# Minibinder variants against MraZ

The target is the transcriptional regulator MraZ from Bacteroidota.

Target sequence: MRQLLGEYDCKIDDKGRMRLPSGLISQLGERESYVFVINRGFEKCMMLYPEEVWERITNEINQLNLYSKKNRDFVRYFYRGANKVTMDGADRILVAKRLLEYAGVEKDVILSAYNDRIEIWAKEEYDRMLDEEPDDFSDLADDVLGRGPLPNLKDE

Starting binder: SRRARLARIEARMRRRARRFIRRFLEDNEDAYRALARKGITLEELVDRYLEHGYAAFFMYVANLAQ

In silico complex, binder last:
């Protein structure tokens, strides 16, 4: 599989199916079947992982220290509502209604593919996110992280 | 051109990632301070997030904060 890169306009039909763009499918490489896992994004979107990418991530997650509450909360969130989907003969995947509701998707979708995963956004939410005005001067790199606009750590 | 369009997409992803990570650090001050003590820059965190997404970024931060 090549590194993914692309932005695609898609639609969800009335049964919750979405046709994947041919440009995205070609980047995934030839396969007998196209299997993914879809879950909630950590932003207001969904994540679509090729099956092998999901397997790599879950192997790494299995090494987290679960005595940490933050780590347990992350693991619970990452797996909650995740489900396997297989692309059908018409290049469509079925997206569960609860995931559509979480992401605020009704019909119009943006697929944003980067590196090894695909984000699925409601088009209006995606456009809104990208239209934020800069306080970009405050977002410019000043110093190392400890000296930015957040309270920095001071030597005693 | 196609090359220019792809570059624009990548620049958007980087800006978006930077905003997300800045908010994450504001909500997780202990992680922010631990990373700052190790000299980890915002752009290094952005690179990690863009390469493999939030889950990989979270695990990277969790391992460094210990």
């Amino acid at each position: 599989m090549r590194q993914l890169l692309g932005e695609y306009d898609c639609k969800i039909d009335d049964k919750g199916r979405m046709r994947l763009p041919s440009g995205l499918i070609s980047q995934l490489g030839e396969r007998e079947s196209y299997v993914f896992v879809i879950n909630r994004g950590f932003e207001k979107c969904m994540m679509l992982y090729p099956e092998e990418v999901w397997e790599r991530i879950t192997n790494e997650i299995n090494q987290l220290n679960l005595y940490s509450k933050k780590n347990r909360d992350f693991v619970r969130y990452f797996y909650r509502g995740a489900n396997k989907v297989t692309m059908d003969g018409a290049d469509r995947i079925l997206v569960a209604k609860r995931l559509l509701e979480y992401a605020g998707v009704e019909k119009d979708v943006i697929l944003s593919a980067y590196n090894d995963r695909i984000e699925i956004w409601a088009k209006e939410e995606y456009d809104r996110m990208l239209d934020e005005e800069p306080d970009d001067f405050s977002d410019l790199a000043d110093d190392v992280l400890g000296r930015g606009p957040l309270p920095n750590l001071k030597d005693e | 051109s196609r090359r220019a369009r792809l570059a624009r997409i990548e620049a958007r992803m980087r800006r978006r990632a930077r905003r997300f990570i800045r908010r994450f650090l504001e909500d997780n001050e202990d992680a922010y301070r631990a990373l700052a003590r190790k000299g980890i820059t915002l752009e290094e965190l952005v690179d990690r997030y863009l390469e493999h997404g939030y889950a990989a970024f979270f695990m990277y931060v969790a391992n460094l904060a210990q």

All structures and binding changes here are computed predictions, not measurements.

## The surface around target Tyr114

The first variant is Met13Gln/Tyr60Leu. Binder Met13 rests on target Tyr114, while Tyr60 has no lasting contact. What the pair produces is weaker predicted binding, so the starting design remains the current lead. The variant cannot be placed reliably, leaving the cause unclear.

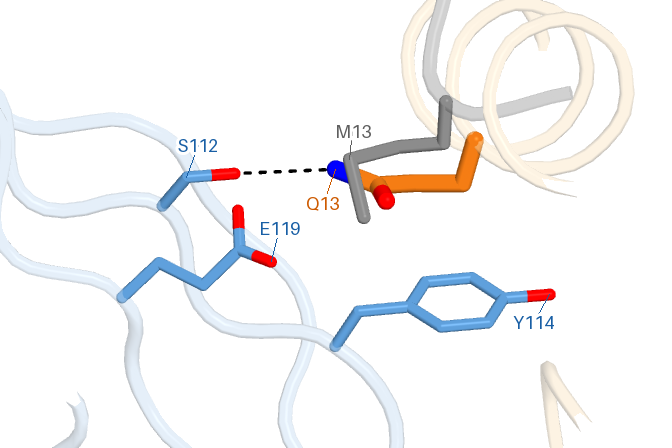
Met13Gln near target Ser112, Tyr114 and Glu119, with the old side chain gray, the new one orange and target residues blue. Dashes in these pictures mark polar contacts in a single prediction; the discussion ignores those that don't recur across predictions.

Next is Leu6Arg/Leu50Val. Leu6 touches target Leu5; Leu50 lies against target Tyr114 and hydrogen-bonds through its backbone to Asn115 and Arg117. My guess, from the prediction, is that the pair strengthens binding, and it becomes the current lead. Arg6 packs against target Leu5 and Tyr114 and hydrogen-bonds to Gln3 and Asn115, plausibly benefiting from a greasy stem with a polar tip. Val50 keeps the target Tyr114 and Arg117 contacts.

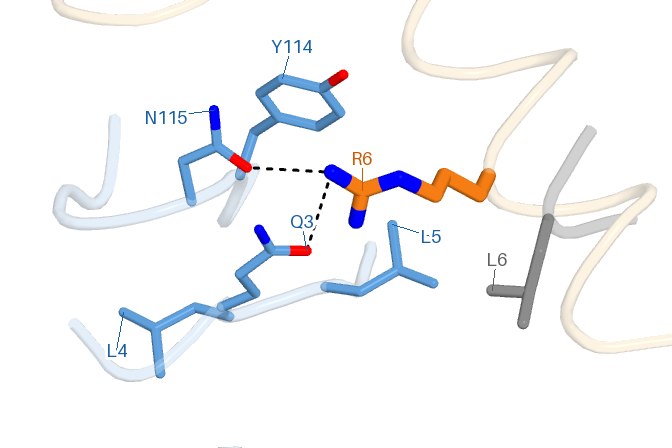
Leu6Arg with target Gln3, Leu5, Tyr114 and Asn115.

## The target's phenylalanines and tail

In Leu45Trp/Tyr54Leu, the old leucine touches Leu150 in the target's tail, and the tyrosine meets target Phe42 and Phe74. The variant is predicted to perform far worse than the current lead. Trp45 finds no stable partner and Leu54 keeps only target Phe42, so lost packing at either site could contribute.

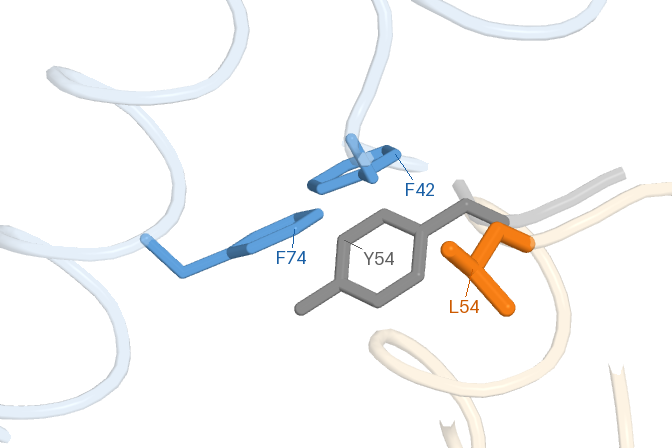
Tyr54Leu with target Phe42 and Phe74.

Ala55Thr/Gln66Asp alters an alanine nestled against target Phe74 and Phe78, and a glutamine grazing target Asn65 and Asn71. It is worth a look, because it impairs modelled binding. Thr55 trades target Phe78 for Ile57 and Ile61, while Asp66 remains peripheral. A branched, polar side chain may fit this hydrophobic spot poorly.

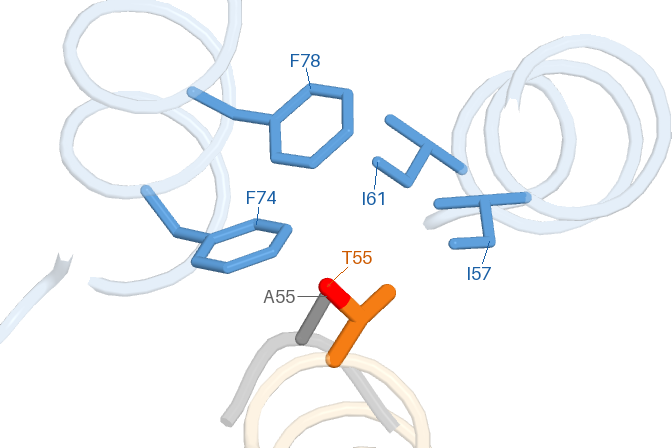
Ala55Thr with target Ile57, Ile61, Phe74 and Phe78.

Arg8Glu/Tyr32Ile changes an arginine with no regular partner and a tyrosine that packs along target Leu150 to Leu153, hydrogen-bonding to that backbone. Predicted annotation: roughly affinity-neutral, so the current lead stays. Glu8 is also unengaged, and Ile32 meets target Leu140 and Val144 instead, perhaps exchanging one hydrophobic contact area for another.

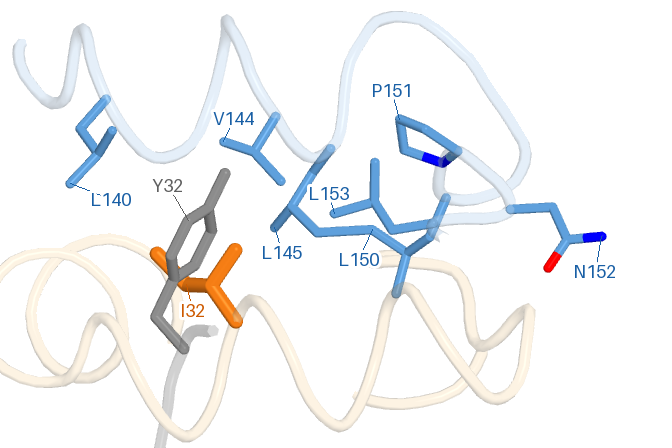
Tyr32Ile with target Leu140, Val144 and Leu150 to Leu153.

## Helices 1, 3 and 4 of the binder

Arg6Leu/Phe58Ala replaces the arginine bonded to target Gln3 and Asn115 and a phenylalanine lying on target Asn71 and Phe74. The result is much weaker predicted binding. Leu6 still packs but cannot make those hydrogen bonds, and Ala58 touches only target Phe74. Both losses probably matter.

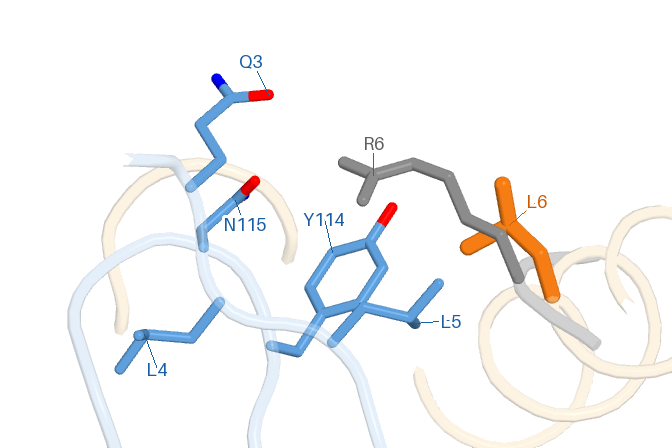
Arg6Leu with target Gln3, Leu5, Tyr114 and Asn115.

Tyr32Phe/Val50Tyr changes the tyrosine on the target's tail and the valine against target Tyr114. I expect it to weaken binding. Phe32 loses the hydrogen bonds to the tail, and both Tyr50 and binder Arg6 lose touch with target Tyr114. Since the Ile32 variant is tolerated, I suspect the bulk at position 50.

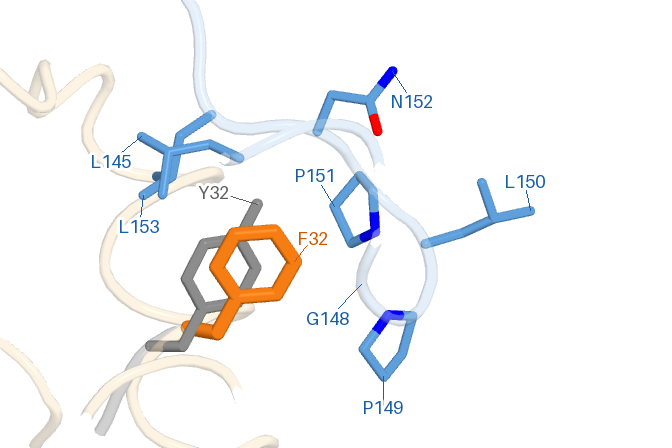
Tyr32Phe with the target's tail, including Pro151, Asn152 and Leu153.

In Ile9Met/Ala65Met, the isoleucine covers target Leu5, Gly6 and Glu7, and the alanine has no persistent contact. This variant outperforms the current lead in the prediction and replaces it. Met9 reaches target Leu5 and Tyr114, Met65 has no steady partner, and binder Asp30 gains a salt bridge to target Lys70. Methionine's flexible reach may help, though neither change is isolated.

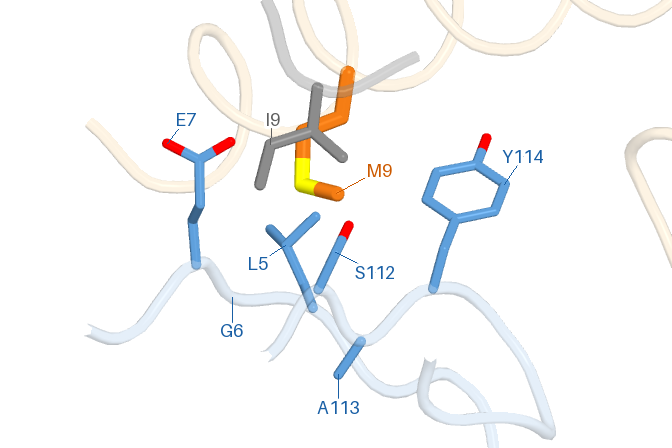
Ile9Met with target Leu5, Gly6, Glu7 and Tyr114.

Gly53Asn/Ala55Met enlarges a loop glycine that brushes target Arg117 and the alanine on target Phe74 and Phe78. It deserves a look because it severely impairs predicted binding. Asn53 packs on target Arg117 and Met55 adds Phe42 and Ile57, but binder Val50 and Glu51 lose their backbone bonds to target Arg117. Extra bulk may displace the binder's turn.

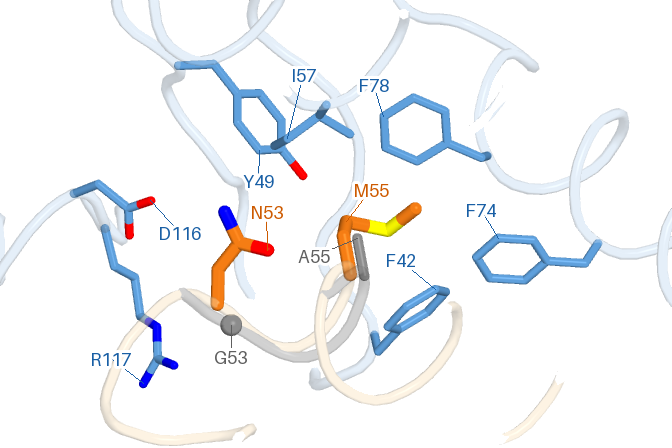
Ala55Met and Gly53Asn with target Phe42, Ile57, Phe74, Phe78 and Arg117.

Arg16His/Val50Tyr replaces an arginine that forms salt bridges with target Glu43 and Glu119 and touches Met129, plus the valine on target Tyr114. Computed annotation: strongly affinity-reducing. No dependable bound arrangement emerges, though a short, mostly neutral histidine seems unlikely to sustain those bridges.

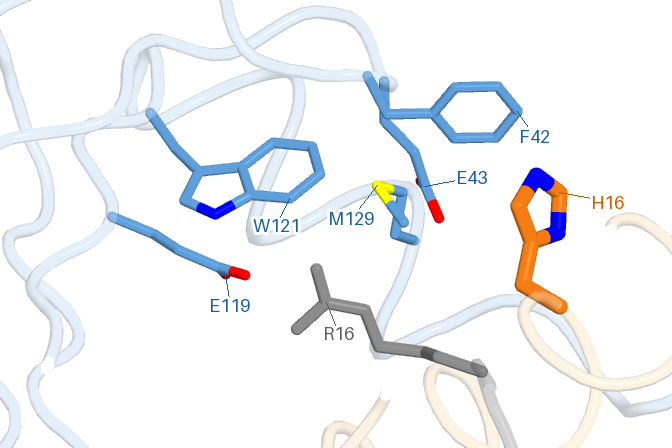
Arg16His with target Glu43, Glu119 and Met129.

Met9Val/Val50Leu changes two residues touching target Tyr114, with Met9 also on Leu5. What it produces is weaker modelled binding. Val9 keeps both partners, whereas Leu50 leaves target Tyr114 and retains only backbone bonds. This hints again that valine fits position 50 better.

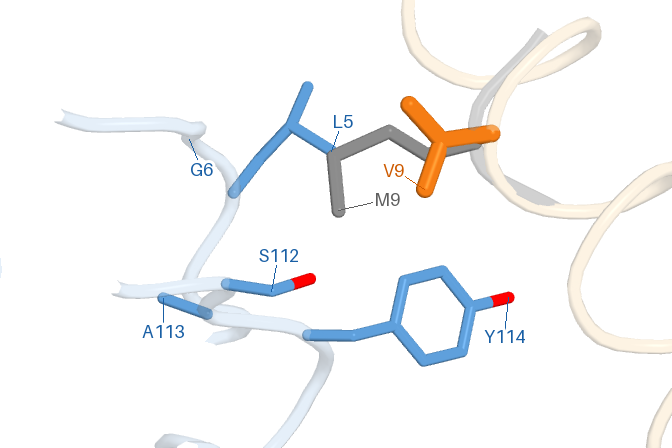
Met9Val with target Leu5, Ser112 and Tyr114.

In Met9Ile/Met59Val, Met9 again starts on target Leu5 and Tyr114, and Met59 on target Glu60, Ile61 and Leu64. The prediction suggests binding is about unchanged, and the current lead stays. Ile9 settles on target Leu5 and Glu7, and Val59 keeps the same partners. Neither site seems to require methionine.

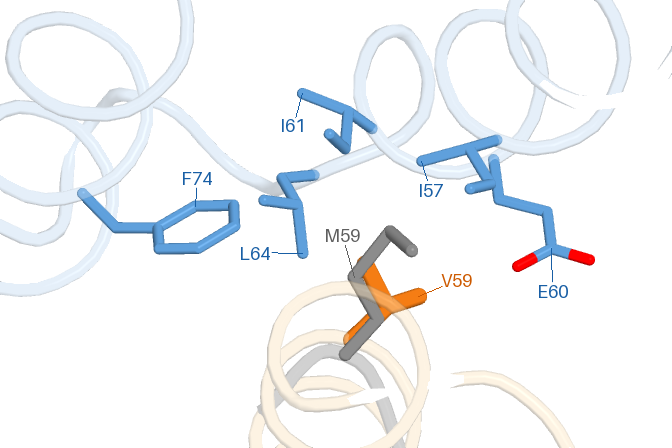
Met59Val with target Glu60, Ile61 and Leu64.

## Charged contacts along the target's strands

Arg12Lys/Glu51Met alters an arginine that pairs with target Glu7 and touches Leu130, and a glutamate whose backbone bonds to target Asn115 and Arg117. It is predicted to perform worse than the current lead. Lys12 preserves both contacts, while Met51 packs on target Asn115 but drops the Arg117 bond, a possible cause.

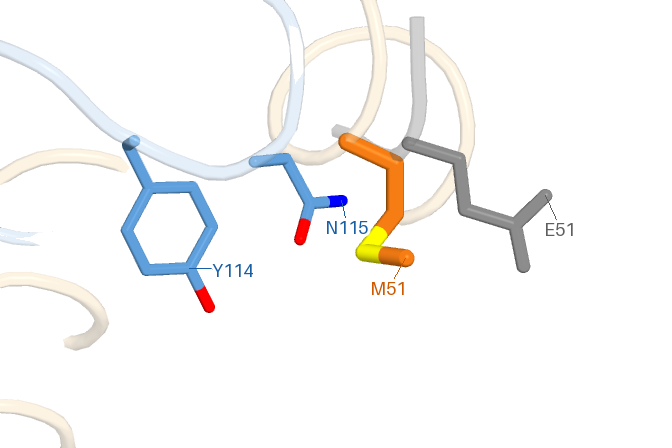
Glu51Met with target Tyr114 and Asn115.

Arg12Phe/His52Glu replaces that same arginine and a histidine hydrogen-bonded to target Asp116. It merits a look because it impairs computed binding. Phe12 packs against target Tyr126, Met129 and Leu130 but gives up the salt bridge. Glu52 only skims target Arg117 and may be repelled by Asp116.

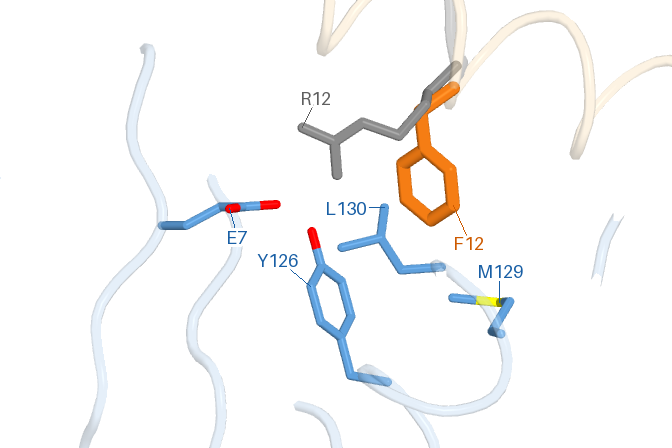
Arg12Phe with target Glu7, Tyr126, Met129 and Leu130.

Arg16Thr/Ala62Gln changes the arginine between target Glu43 and Glu119 and an alanine just reaching target Leu64 and Asn71. Predicted annotation: sharply affinity-reducing. Thr16 merely touches target Glu43, Gln62 stays marginal, and binder Arg12 loses its bridge to target Glu7. Lost charge pairing is the likely reason.

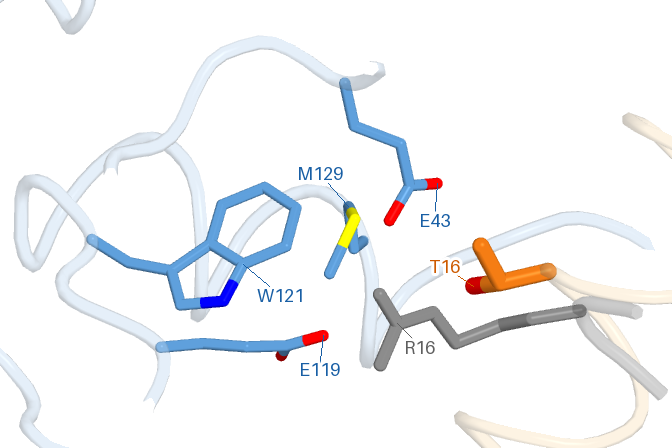
Arg16Thr with target Glu43, Glu119 and Met129.

Arg16Tyr/Asp30Trp replaces that arginine along with the aspartate paired with target Lys70. It yields far weaker predicted binding. Tyr16 packs on target Glu43 and Met129, and Trp30 on target Lys70, but the rings apparently cannot make up for the salt bridges. Every Arg16 replacement has fared badly, though each has a companion change.

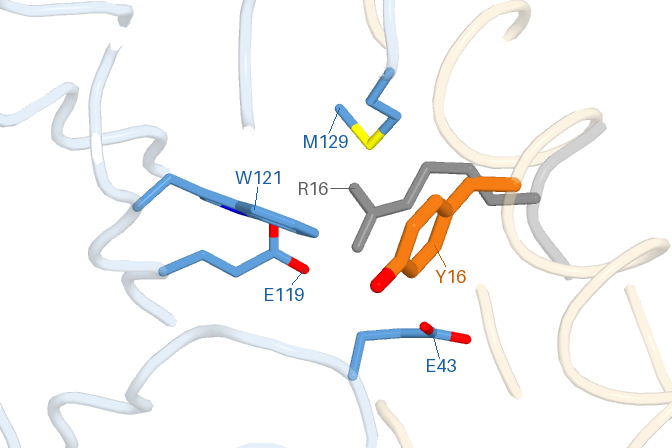
Arg16Tyr with target Glu43, Glu119 and Met129.

## Along binder helices 3 and 4

Glu43Asn/Val50Tyr changes the binder's own Glu43, which has no consistent contact, and the valine on target Tyr114. My guess from the modelling is that it weakens binding. Asn43 gains hydrogen bonds to the target backbone at Asp143 and Gly146, but Tyr50 packs on target Asn115 instead of Tyr114, and binder Arg6 loses its bond to that asparagine. Tyrosine again looks too large.

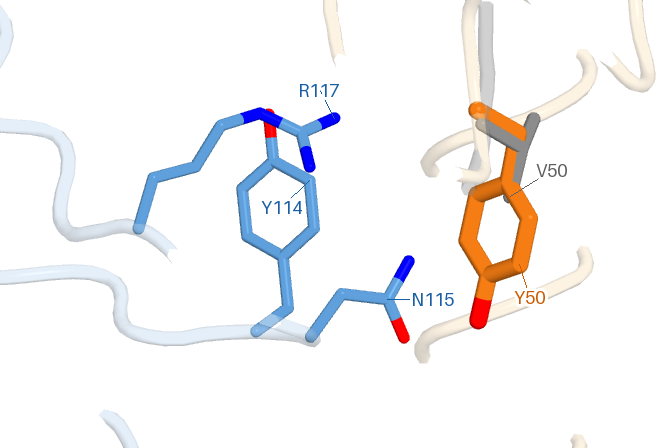
Val50Tyr with target Tyr114, Asn115 and Arg117.

In Tyr54Pro/Ala62Leu, the tyrosine sits on target Phe42 and Phe74, and the alanine scarcely meets target Leu64 and Asn71. The variant is predicted to perform better than the current lead and takes its place. Pro54 keeps target Phe42, while Leu62 covers target Lys70 and Phe74. Leucine may take over the packing that tyrosine gives up, and proline may suit the start of helix 4.

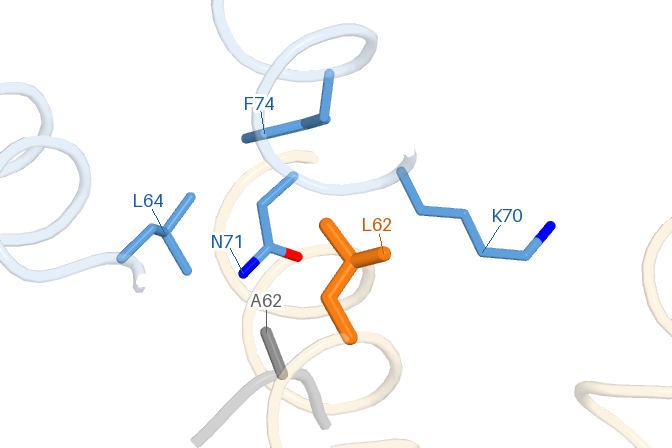
Ala62Leu with target Leu64, Lys70, Asn71 and Phe74.

Tyr49His/Met65His replaces a tyrosine that now hydrogen-bonds to target Glu43 and, through its backbone, to Arg117, and a methionine now on target Lys70. It is worth noting because it impairs predicted binding. His65 keeps its contact, but His49 holds only the backbone bond, perhaps being too short to reach target Glu43.

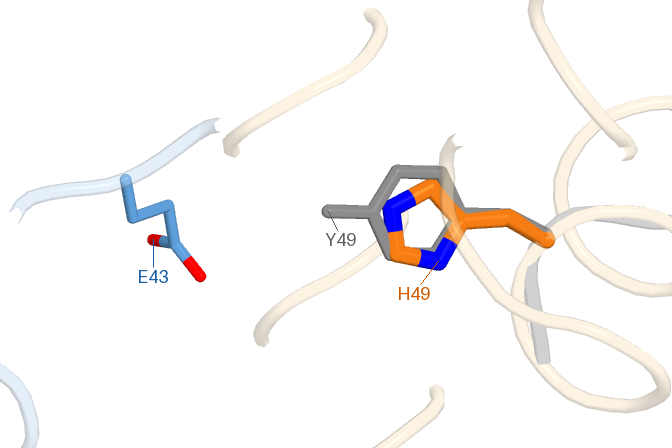
Tyr49His with target Glu43.

## What the target wants

The best design carries Leu6Arg/Ile9Met/Leu50Val/Tyr54Pro/Ala62Leu/Ala65Met. Its interface is confidently modelled, and it is predicted to bind far better than the start.

Final binder: SRRARRARMEARMRRRARRFIRRFLEDNEDAYRALARKGITLEELVDRYVEHGPAAFFMYVLNLMQ

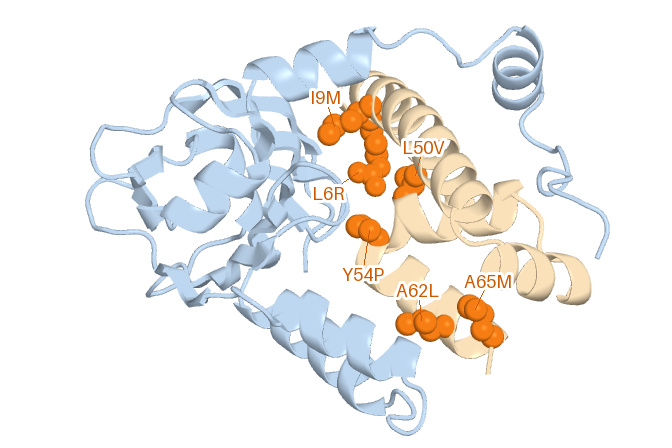
The final complex, with the target pale blue, the binder pale orange and side chains that differ from the start as orange spheres.

Because the changes come in pairs, individual roles are inferred. On binder helix 1, the predictions favor Arg16 between target Glu43 and Glu119, a positive residue at 12 facing target Glu7, and Arg6 reaching target Asn115. Around target Tyr114 they favor hydrophobic side chains: methionine or isoleucine at 9, methionine at 13 and a compact valine at 50. Binder residues 49 to 51 supply backbone bonds to target Asn115 and Arg117, with the Tyr49 hydroxyl reaching target Glu43.

For the target's Phe42, Phe74 and Phe78, the predictions favor a small Ala55, an aromatic Phe58, and Pro54 together with Leu62. Binder Asp30 complements target Lys70, while positions 32 and 59 appear to tolerate smaller hydrophobic residues. They disfavor removing the charge at 16, enlarging 50, 53 or 55, and trading salt bridges or backbone hydrogen bonds for extra packing.